Client: A helical aspartate on the target, a DUF7344 domain-containing protein from Halobacteria, meets several residues of my nanobody at once.

The target is: MERISESPRSALRATTMQRTTDSASLDSMFDALRDPYRRRILTAISDHNPRDINEFTRNKFASISGDEDDPEQLELQLHHSHLPKLVEKGYIDWNHEAQTIRRGSNFDDIAPLLELIDDHADELPAEWP

The starting nanobody is: EVQLVESGGGVVQPGGSLRLSCAASGFDFDFSIMHWVRQAPGKGPEWVSSISLIGSRTLYADSVKGRFTISRDNSKNTLYLQMNSLRPEDTALYYCARTRRGSGARGEDLGALEYSSQGTLVTVSS

Predicted starting complex, target first:
């Protein structure tokens, strides 16, 4: 009689509720990695945690190839696009009061990809991340 | 201004050990592949070792494999080289370097590196 309580309904609910939109999907990971500033944020918190948001708005993160992004535009993009996107995916947690970020509850889903890429860093363009 | 300041060199006997440090400032140390290069008296520069951004990948010249260990502490903006089983042929001026942005080249390409002119001297003699 206990087999009846282990119904297909439980398995079906788990399947339909969570798995198709999970932060573990490659599409979610590659969407996060499409932008160079998001790559830098994720690489930085992979190394150590937490990080001050000021590290990402100072020019040392903005300079990639000698072409300078507008620092005010970068700050707007960071606060209104990049950080919210990474928070939505669960890859980071953003403490607005402290102005810090740390690894989020889903960071372990993308961490292996970040480590795989770093394992080949000498084979990538010098501009990586 | 980019600065790389090496320290930890000295005079040691063959078989001895030294640990070199490189304090970095003025650039994104976290996002730079870092390198050690050495120049022996009367010789050209020789690449020694490289380390990836978070340390997942380390590379060594054949002449130092198994004896030297590169490491980094990104929270302190510091690069290290632990040198064990030192030999007289390890005598050189040691430099830390970063990959020049926009180079596209690997660490073995000395022309792709930016490094200080100061260095730290290691002398291995009996």
């Amino acid at each position: 009689m206990e087999r009846i309580s282990e119904s297909p309904r439980s398995a079906l609910r788990a399947t339909t509720m969570q798995r198709t939109t999970d932060s573990a999907s490659l599409d979610s990971m590659f969407d996060a990695l499409r932008d160079p500033y998001r790559r830098r944020i994720l690489t930085a918190i992979s190394d150590h945690n937490p990080r001050d948001i000021n590290e990402f708005t100072r020019n040392k993160f903005a300079s990639i190839s000698g072409d300078e992004d507008d620092p005010e535009q970068l700050e707007l993009q960071l606060h209104h696009s990049h950080l919210p996107k990474l928070v939505e995916k669960g890859y980071i947690d953003w403490n607005h009061e402290a102005q810090t970020i740390r690894r989020g509850s889903n960071f372990d889903d993308i961490a292996p990809l970040l480590e795989l890429i770093d394992d080949h860093a000498d084979e990538l363009p010098a501009e990586w991340p | 201004e980019v600065q790389l300041v090496e320290s930890g060199g000295g005079v040691v006997q063959p078989g001895g050990s030294l640990r070199l440090s490189c304090a970095a400032s003025g650039f994104d140390f976290d996002f730079s592949i870092m390198h050690w290069v050495r120049q022996a008296p009367g010789k050209g520069p020789e690449w020694v070792s490289s380390i990836s951004l978070i340390g997942s990948r380390t590379l060594y010249a054949d002449s130092v494999k198994g004896r030297f260990t590169i490491s980094r502490d990104n929270s302190k903006n510091t690069l290290y080289l632990q040198m064990n089983s030192l030999r007289p042929e390890d005598t050189a001026l040691y430099y830390c370097a970063r990959t020049r942005r926009g180079s596209g080249a690997r660490g073995e390409d000395l022309g792709a590196l930016e490094y200080s002119s100061q260095g730290t001297l290691v002398t291995v003699s009996s």

Consultant: That is the target's Asp118, next to the binder's CDR2 loop. Numbering runs sequentially along each chain, without an antibody scheme. All structures and binding outcomes here are computed, and none is measured.

Client: Is I54R likely to make the binder stickier?

Consultant: No, likely far less sticky. Ile54 in CDR2 rests against the target's Asp47 and Asp118, and its backbone hydrogen-bonds to Asp118. With arginine, no reliable binding arrangement emerges. Despite the nearby acids, this spot seems to prefer compact, nonpolar packing.

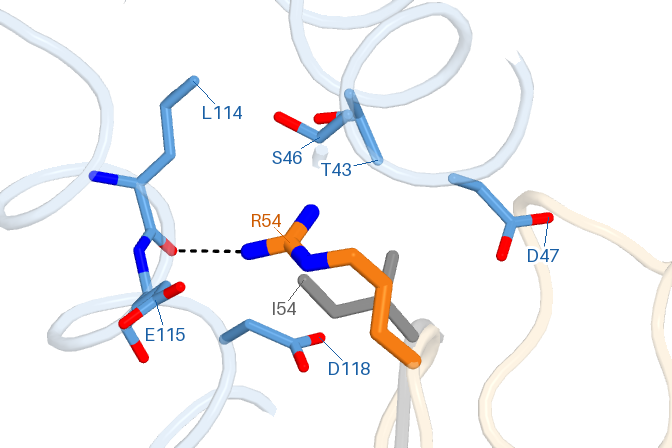
I54R, with the old side chain gray, the new one orange, and target residues including Asp47 and Asp118 blue. Here and below, any dashes link polar atoms that lie close in one sampled model; only those that persist from model to model count as bonds in the text.

Client: Does the D30S mutant bind more tightly than the baseline?

Consultant: No, it is predicted to bind about as tightly. Asp30 in CDR1 forms a salt bridge with the target's Arg51, while serine makes no lasting contact. That particular bridge appears to add little, and the baseline stands.

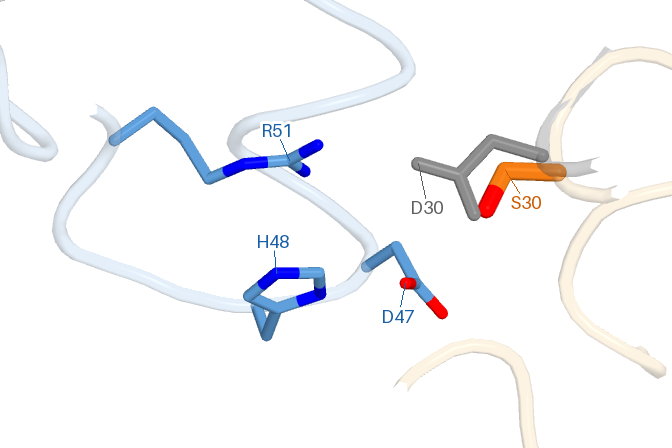
D30S beside the target's Asp47, His48 and Arg51.

Client: Does S52T hurt binding?

Consultant: No, it helps predicted binding and joins the baseline. This CDR2 residue still touches and hydrogen-bonds to the target's Asp118, and now reaches Ala121 too. Threonine's extra methyl probably fills a small space without sacrificing the hydroxyl.

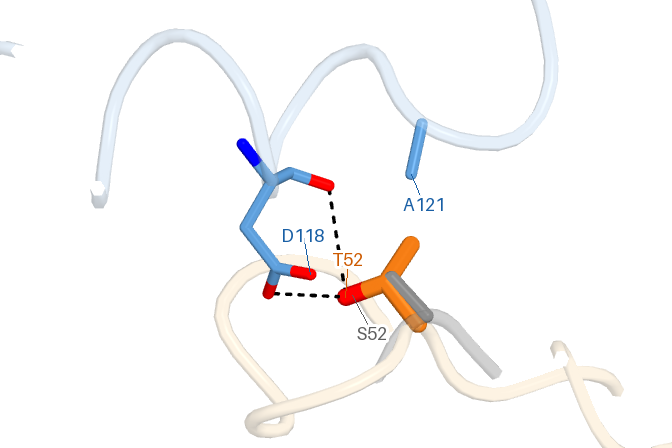
S52T beside the target's Asp118 and Ala121.

Client: Is S32Y likely to make it stickier?

Consultant: Yes, likely stickier, so it is carried forward. Neither residue at this CDR1 position holds a steady target contact, although the binder's Arg101 gains packing against the target's Glu127. The benefit may be indirect, with a larger side chain supporting the loops.

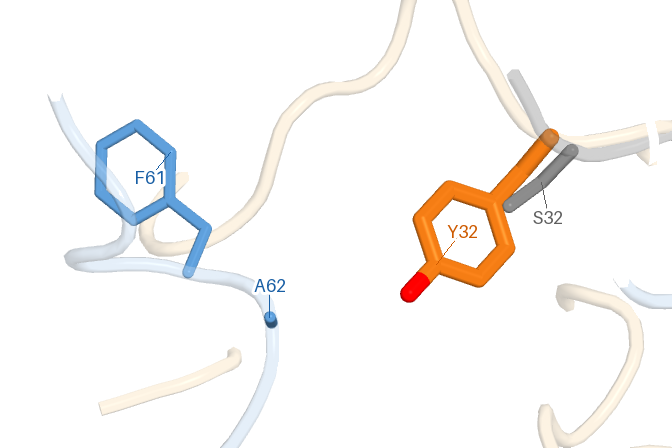
S32Y with the target's Phe61 and Ala62.

Client: Does L53G bind more tightly than that baseline?

Consultant: No, less tightly in the prediction. Leu53 in CDR2 nestles against the target's Thr43, Trp128 and Pro129, whereas glycine keeps only the backbone hydrogen bond to Asp118. The binder shifts, and new contacts elsewhere apparently fail to replace the lost packing. Leucine stays.

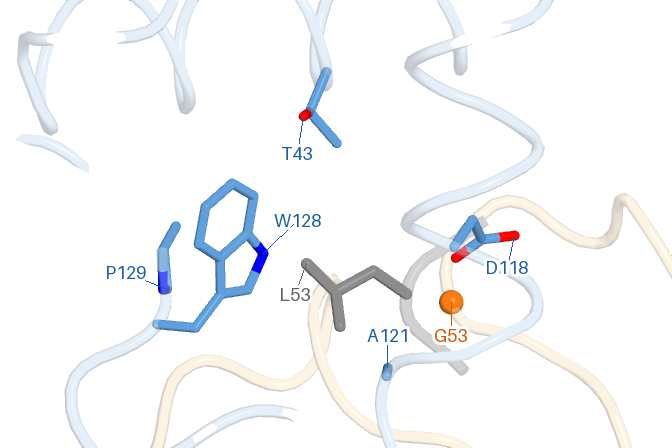
L53G among the target's Thr43, Trp128 and Pro129.

Client: Does S56N hurt binding?

Consultant: Yes, it badly hurts predicted binding and is dropped. Asparagine keeps this CDR2 serine's contacts with the target's Asp118 and Asp119, but the binder's neighbouring Gly55 loses its backbone hydrogen bond to Asp118. The larger side chain may distort a closely fitted turn.

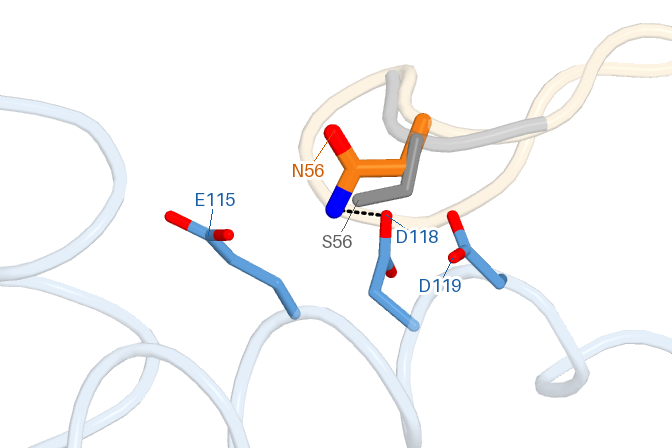
S56N beside the target's Glu115, Asp118 and Asp119.

Client: Is L53F likely to make it stickier?

Consultant: No, likely less sticky, so leucine remains. The ring still meets the target's Trp128 and Pro129 but trades Thr43 for Ala121. The binder's Arg101 also loses contacts with the target's Ala126 and Glu127. A branched side chain seems to fit better than a flat ring.

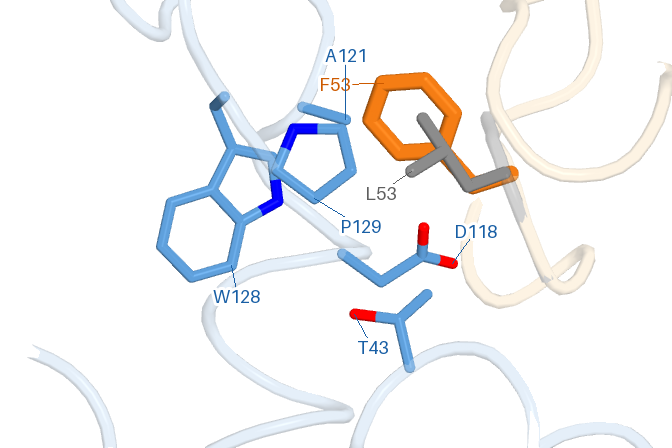
L53F among the target's Thr43, Ala121, Trp128 and Pro129.

Client: Does the I33L mutant bind more tightly?

Consultant: No, its expected binding is about the same, and isoleucine stays. Both isomers lie against the target's Ala121 and Asp122, suggesting that this CDR1 position tolerates either branching pattern.

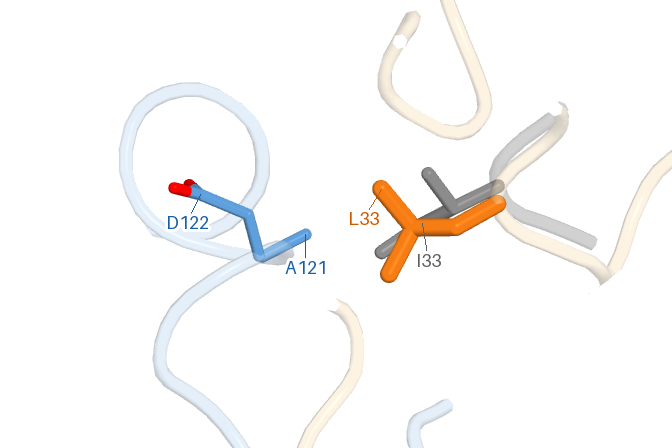
I33L beside the target's Ala121 and Asp122.

Client: Does G55V hurt binding?

Consultant: Yes, modelled binding suffers greatly, so glycine is kept. Valine preserves the backbone bond to the target's Asp118 and adds packing there and on Glu115 and Asp119. However, the binder's Thr52 stops packing against Asp118, and its Ile33 leaves the target's Asp122. The CDR2 turn may need glycine's small size or backbone freedom.

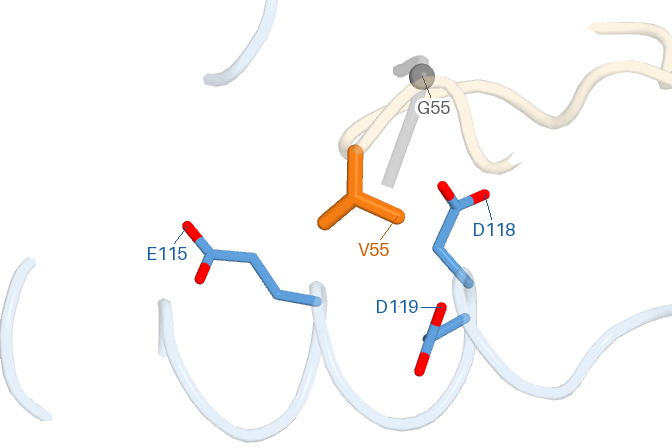
G55V beside the target's Glu115, Asp118 and Asp119.

Client: Is L53H likely to make it stickier?

Consultant: No, likely less sticky, and it is set aside. Histidine adds hydrogen bonds to the target's Asp118 and the backbone of Trp128 but, like glycine and phenylalanine, loses Thr43. Leucine's nonpolar fit appears to be worth more than those bonds.

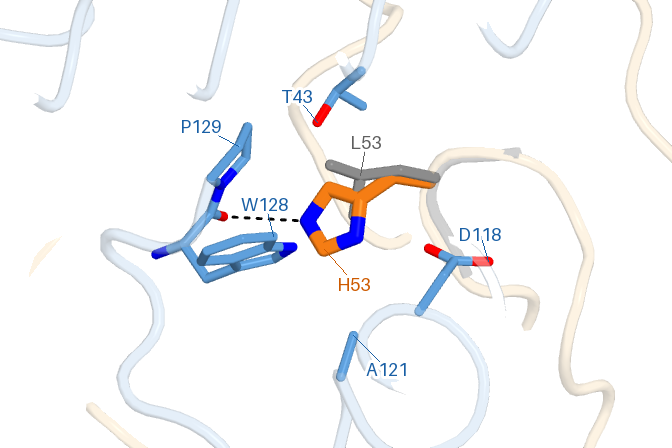
L53H among the target's Thr43, Asp118 and Trp128.

Client: Does D28W bind more tightly than the baseline?

Consultant: No, about as tightly by prediction, so aspartate remains. Asp28 in CDR1 touches the target's Phe61, while tryptophan also spreads over Glu55, Phe56, Lys60 and Ile64. The contacts do not explain why that wider footprint brings no gain.

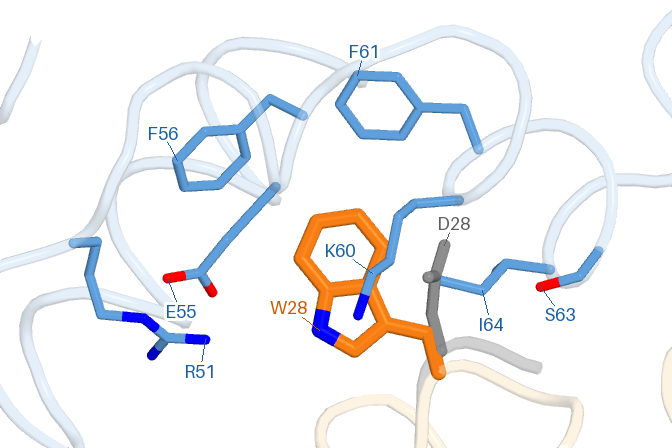
D28W with the target's Glu55, Phe56, Lys60, Phe61 and Ile64.

Client: Does Y32T hurt binding?

Consultant: Yes, it hurts computed binding, and tyrosine stays. Neither residue steadily touches the target, but the binder's Asp28 and Arg101 lose contacts with the target's Phe61, Ala126 and Glu127. Like serine, threonine may be too small to support the loops.

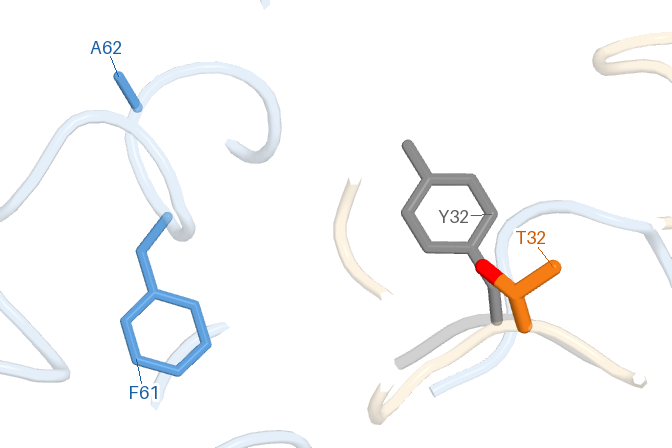
Y32T with the target's Phe61 and Ala62.

Client: Is F31Y likely to make it stickier?

Consultant: No, likely unchanged, so the baseline holds. Phe31 in CDR1 sits against the target's Arg40, Ala44 and Pro129. Tyrosine trades Ala44 for Thr43 and hydrogen-bonds to the backbone of Arg40. The shared ring probably does the useful work.

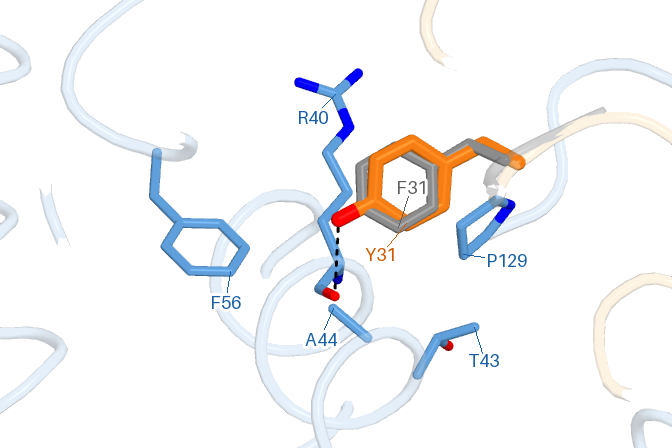
F31Y among the target's Arg40, Thr43, Ala44 and Pro129.

Client: Does the D30E mutant bind more tightly?

Consultant: Yes, it is predicted to bind more tightly and becomes the baseline. Both acids pair with the target's Arg51 and sit near the like charge of Glu55, so the contacts alone do not explain the gain. Since serine matches aspartate, glutamate's longer reach may be what makes the bridge worthwhile.

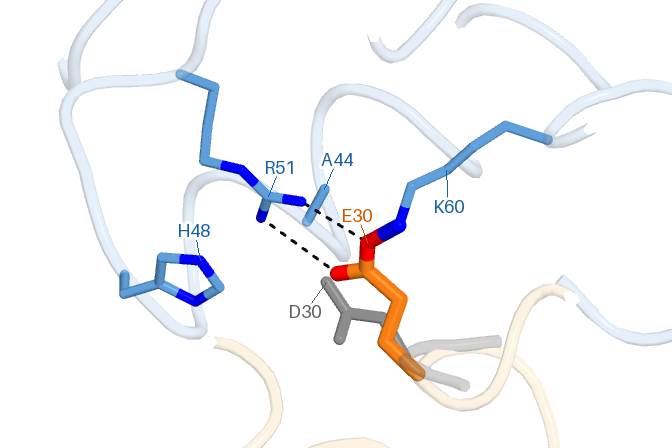
D30E with the target's His48, Arg51 and Lys60.

Client: Does L59H hurt binding?

Consultant: No, predicted binding is essentially unchanged, despite a few contacts lost elsewhere. Either side chain only grazes the target's Asp122, suggesting that this CDR2 position is peripheral. Leucine stays.

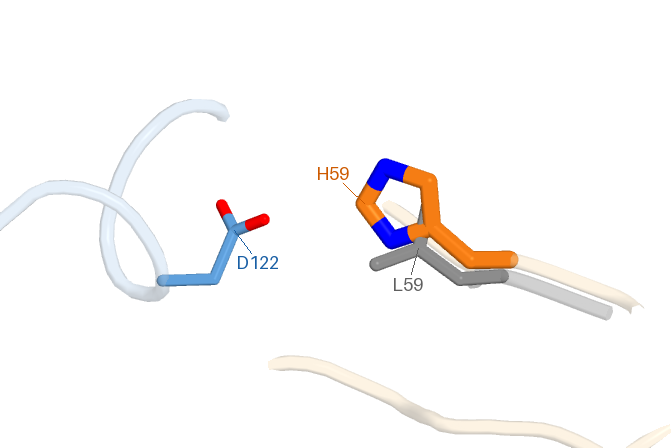
L59H with the target's Asp122.

Client: Is R57N likely to make it stickier?

Consultant: No, likely unchanged, so arginine is kept. Arg57 in CDR2 leans on the target's Asp119 and forms salt bridges with Asp122 and Glu123. Asparagine loses the bridges but keeps the packing and hydrogen-bonds to the backbone of Asp119, which may compensate.

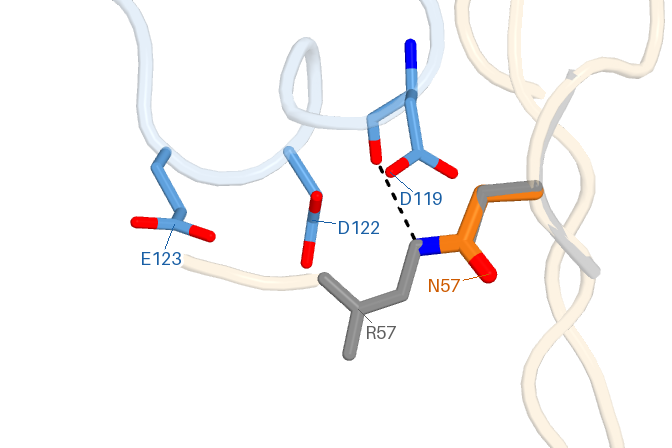
R57N beside the target's Asp119, Asp122 and Glu123.

Client: Does Y32L bind more tightly than the baseline?

Consultant: No, it is expected to bind about as tightly, and tyrosine remains. Leucine likewise has no steady target contact. The binder's Arg101 exchanges contacts with the target's Ala126 and Glu127 for a bond to the backbone of Ser63, and escapes the like charge of Arg40. Hydrophobic bulk at binder position 32 may therefore matter more than any particular Arg101 contact.

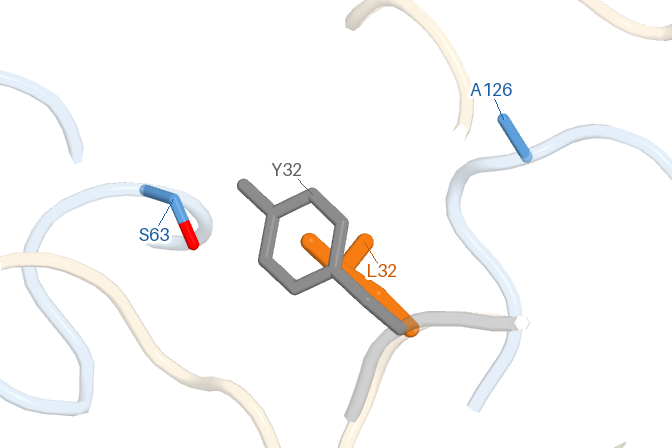
Y32L with the target's Ser63 and Ala126.

Client: Which design comes out best overall?

Consultant: The one with the substitutions D30E+S32Y+S52T. Its predicted binding is far better than the starting design's, and its interface is modelled with confidence.

Its sequence is: EVQLVESGGGVVQPGGSLRLSCAASGFDFEFYIMHWVRQAPGKGPEWVSSITLIGSRTLYADSVKGRFTISRDNSKNTLYLQMNSLRPEDTALYYCARTRRGSGARGEDLGALEYSSQGTLVTVSS

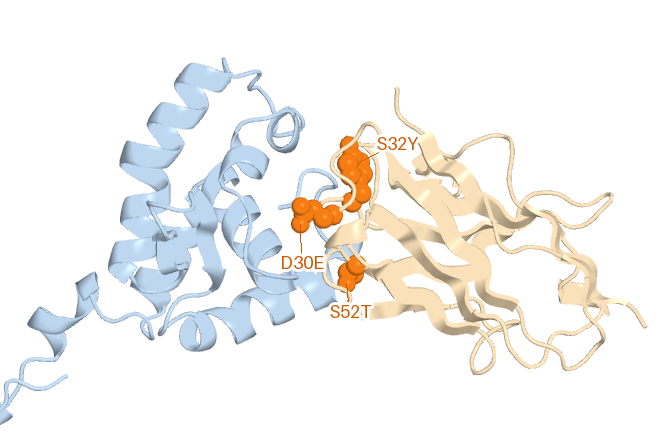
The whole final complex, with the target pale blue, the binder pale orange and the side chains that differ from the start as orange spheres.

Client: What does this target want from a binder?

Consultant: The predictions favor a CDR2 turn, binder positions 52 to 56, wrapped around the target's Asp118 through backbone and hydroxyl hydrogen bonds. That means threonine at 52, branched nonpolar side chains at 53 and 54, glycine at 55 and a small serine at 56. In CDR1 they favor glutamate at 30 facing the target's Arg51, an aromatic ring at 31, tyrosine or leucine at 32, and an aliphatic side chain at 33. Binder positions 28, 57 and 59 tolerate the substitutions tried.

They argue against arginine at 54, extra bulk at 55 or 56, glycine or rings at 53, and small polar residues at 32. On this surface, preserving the turn's close fit appears to count for more than adding contacts or positive charge.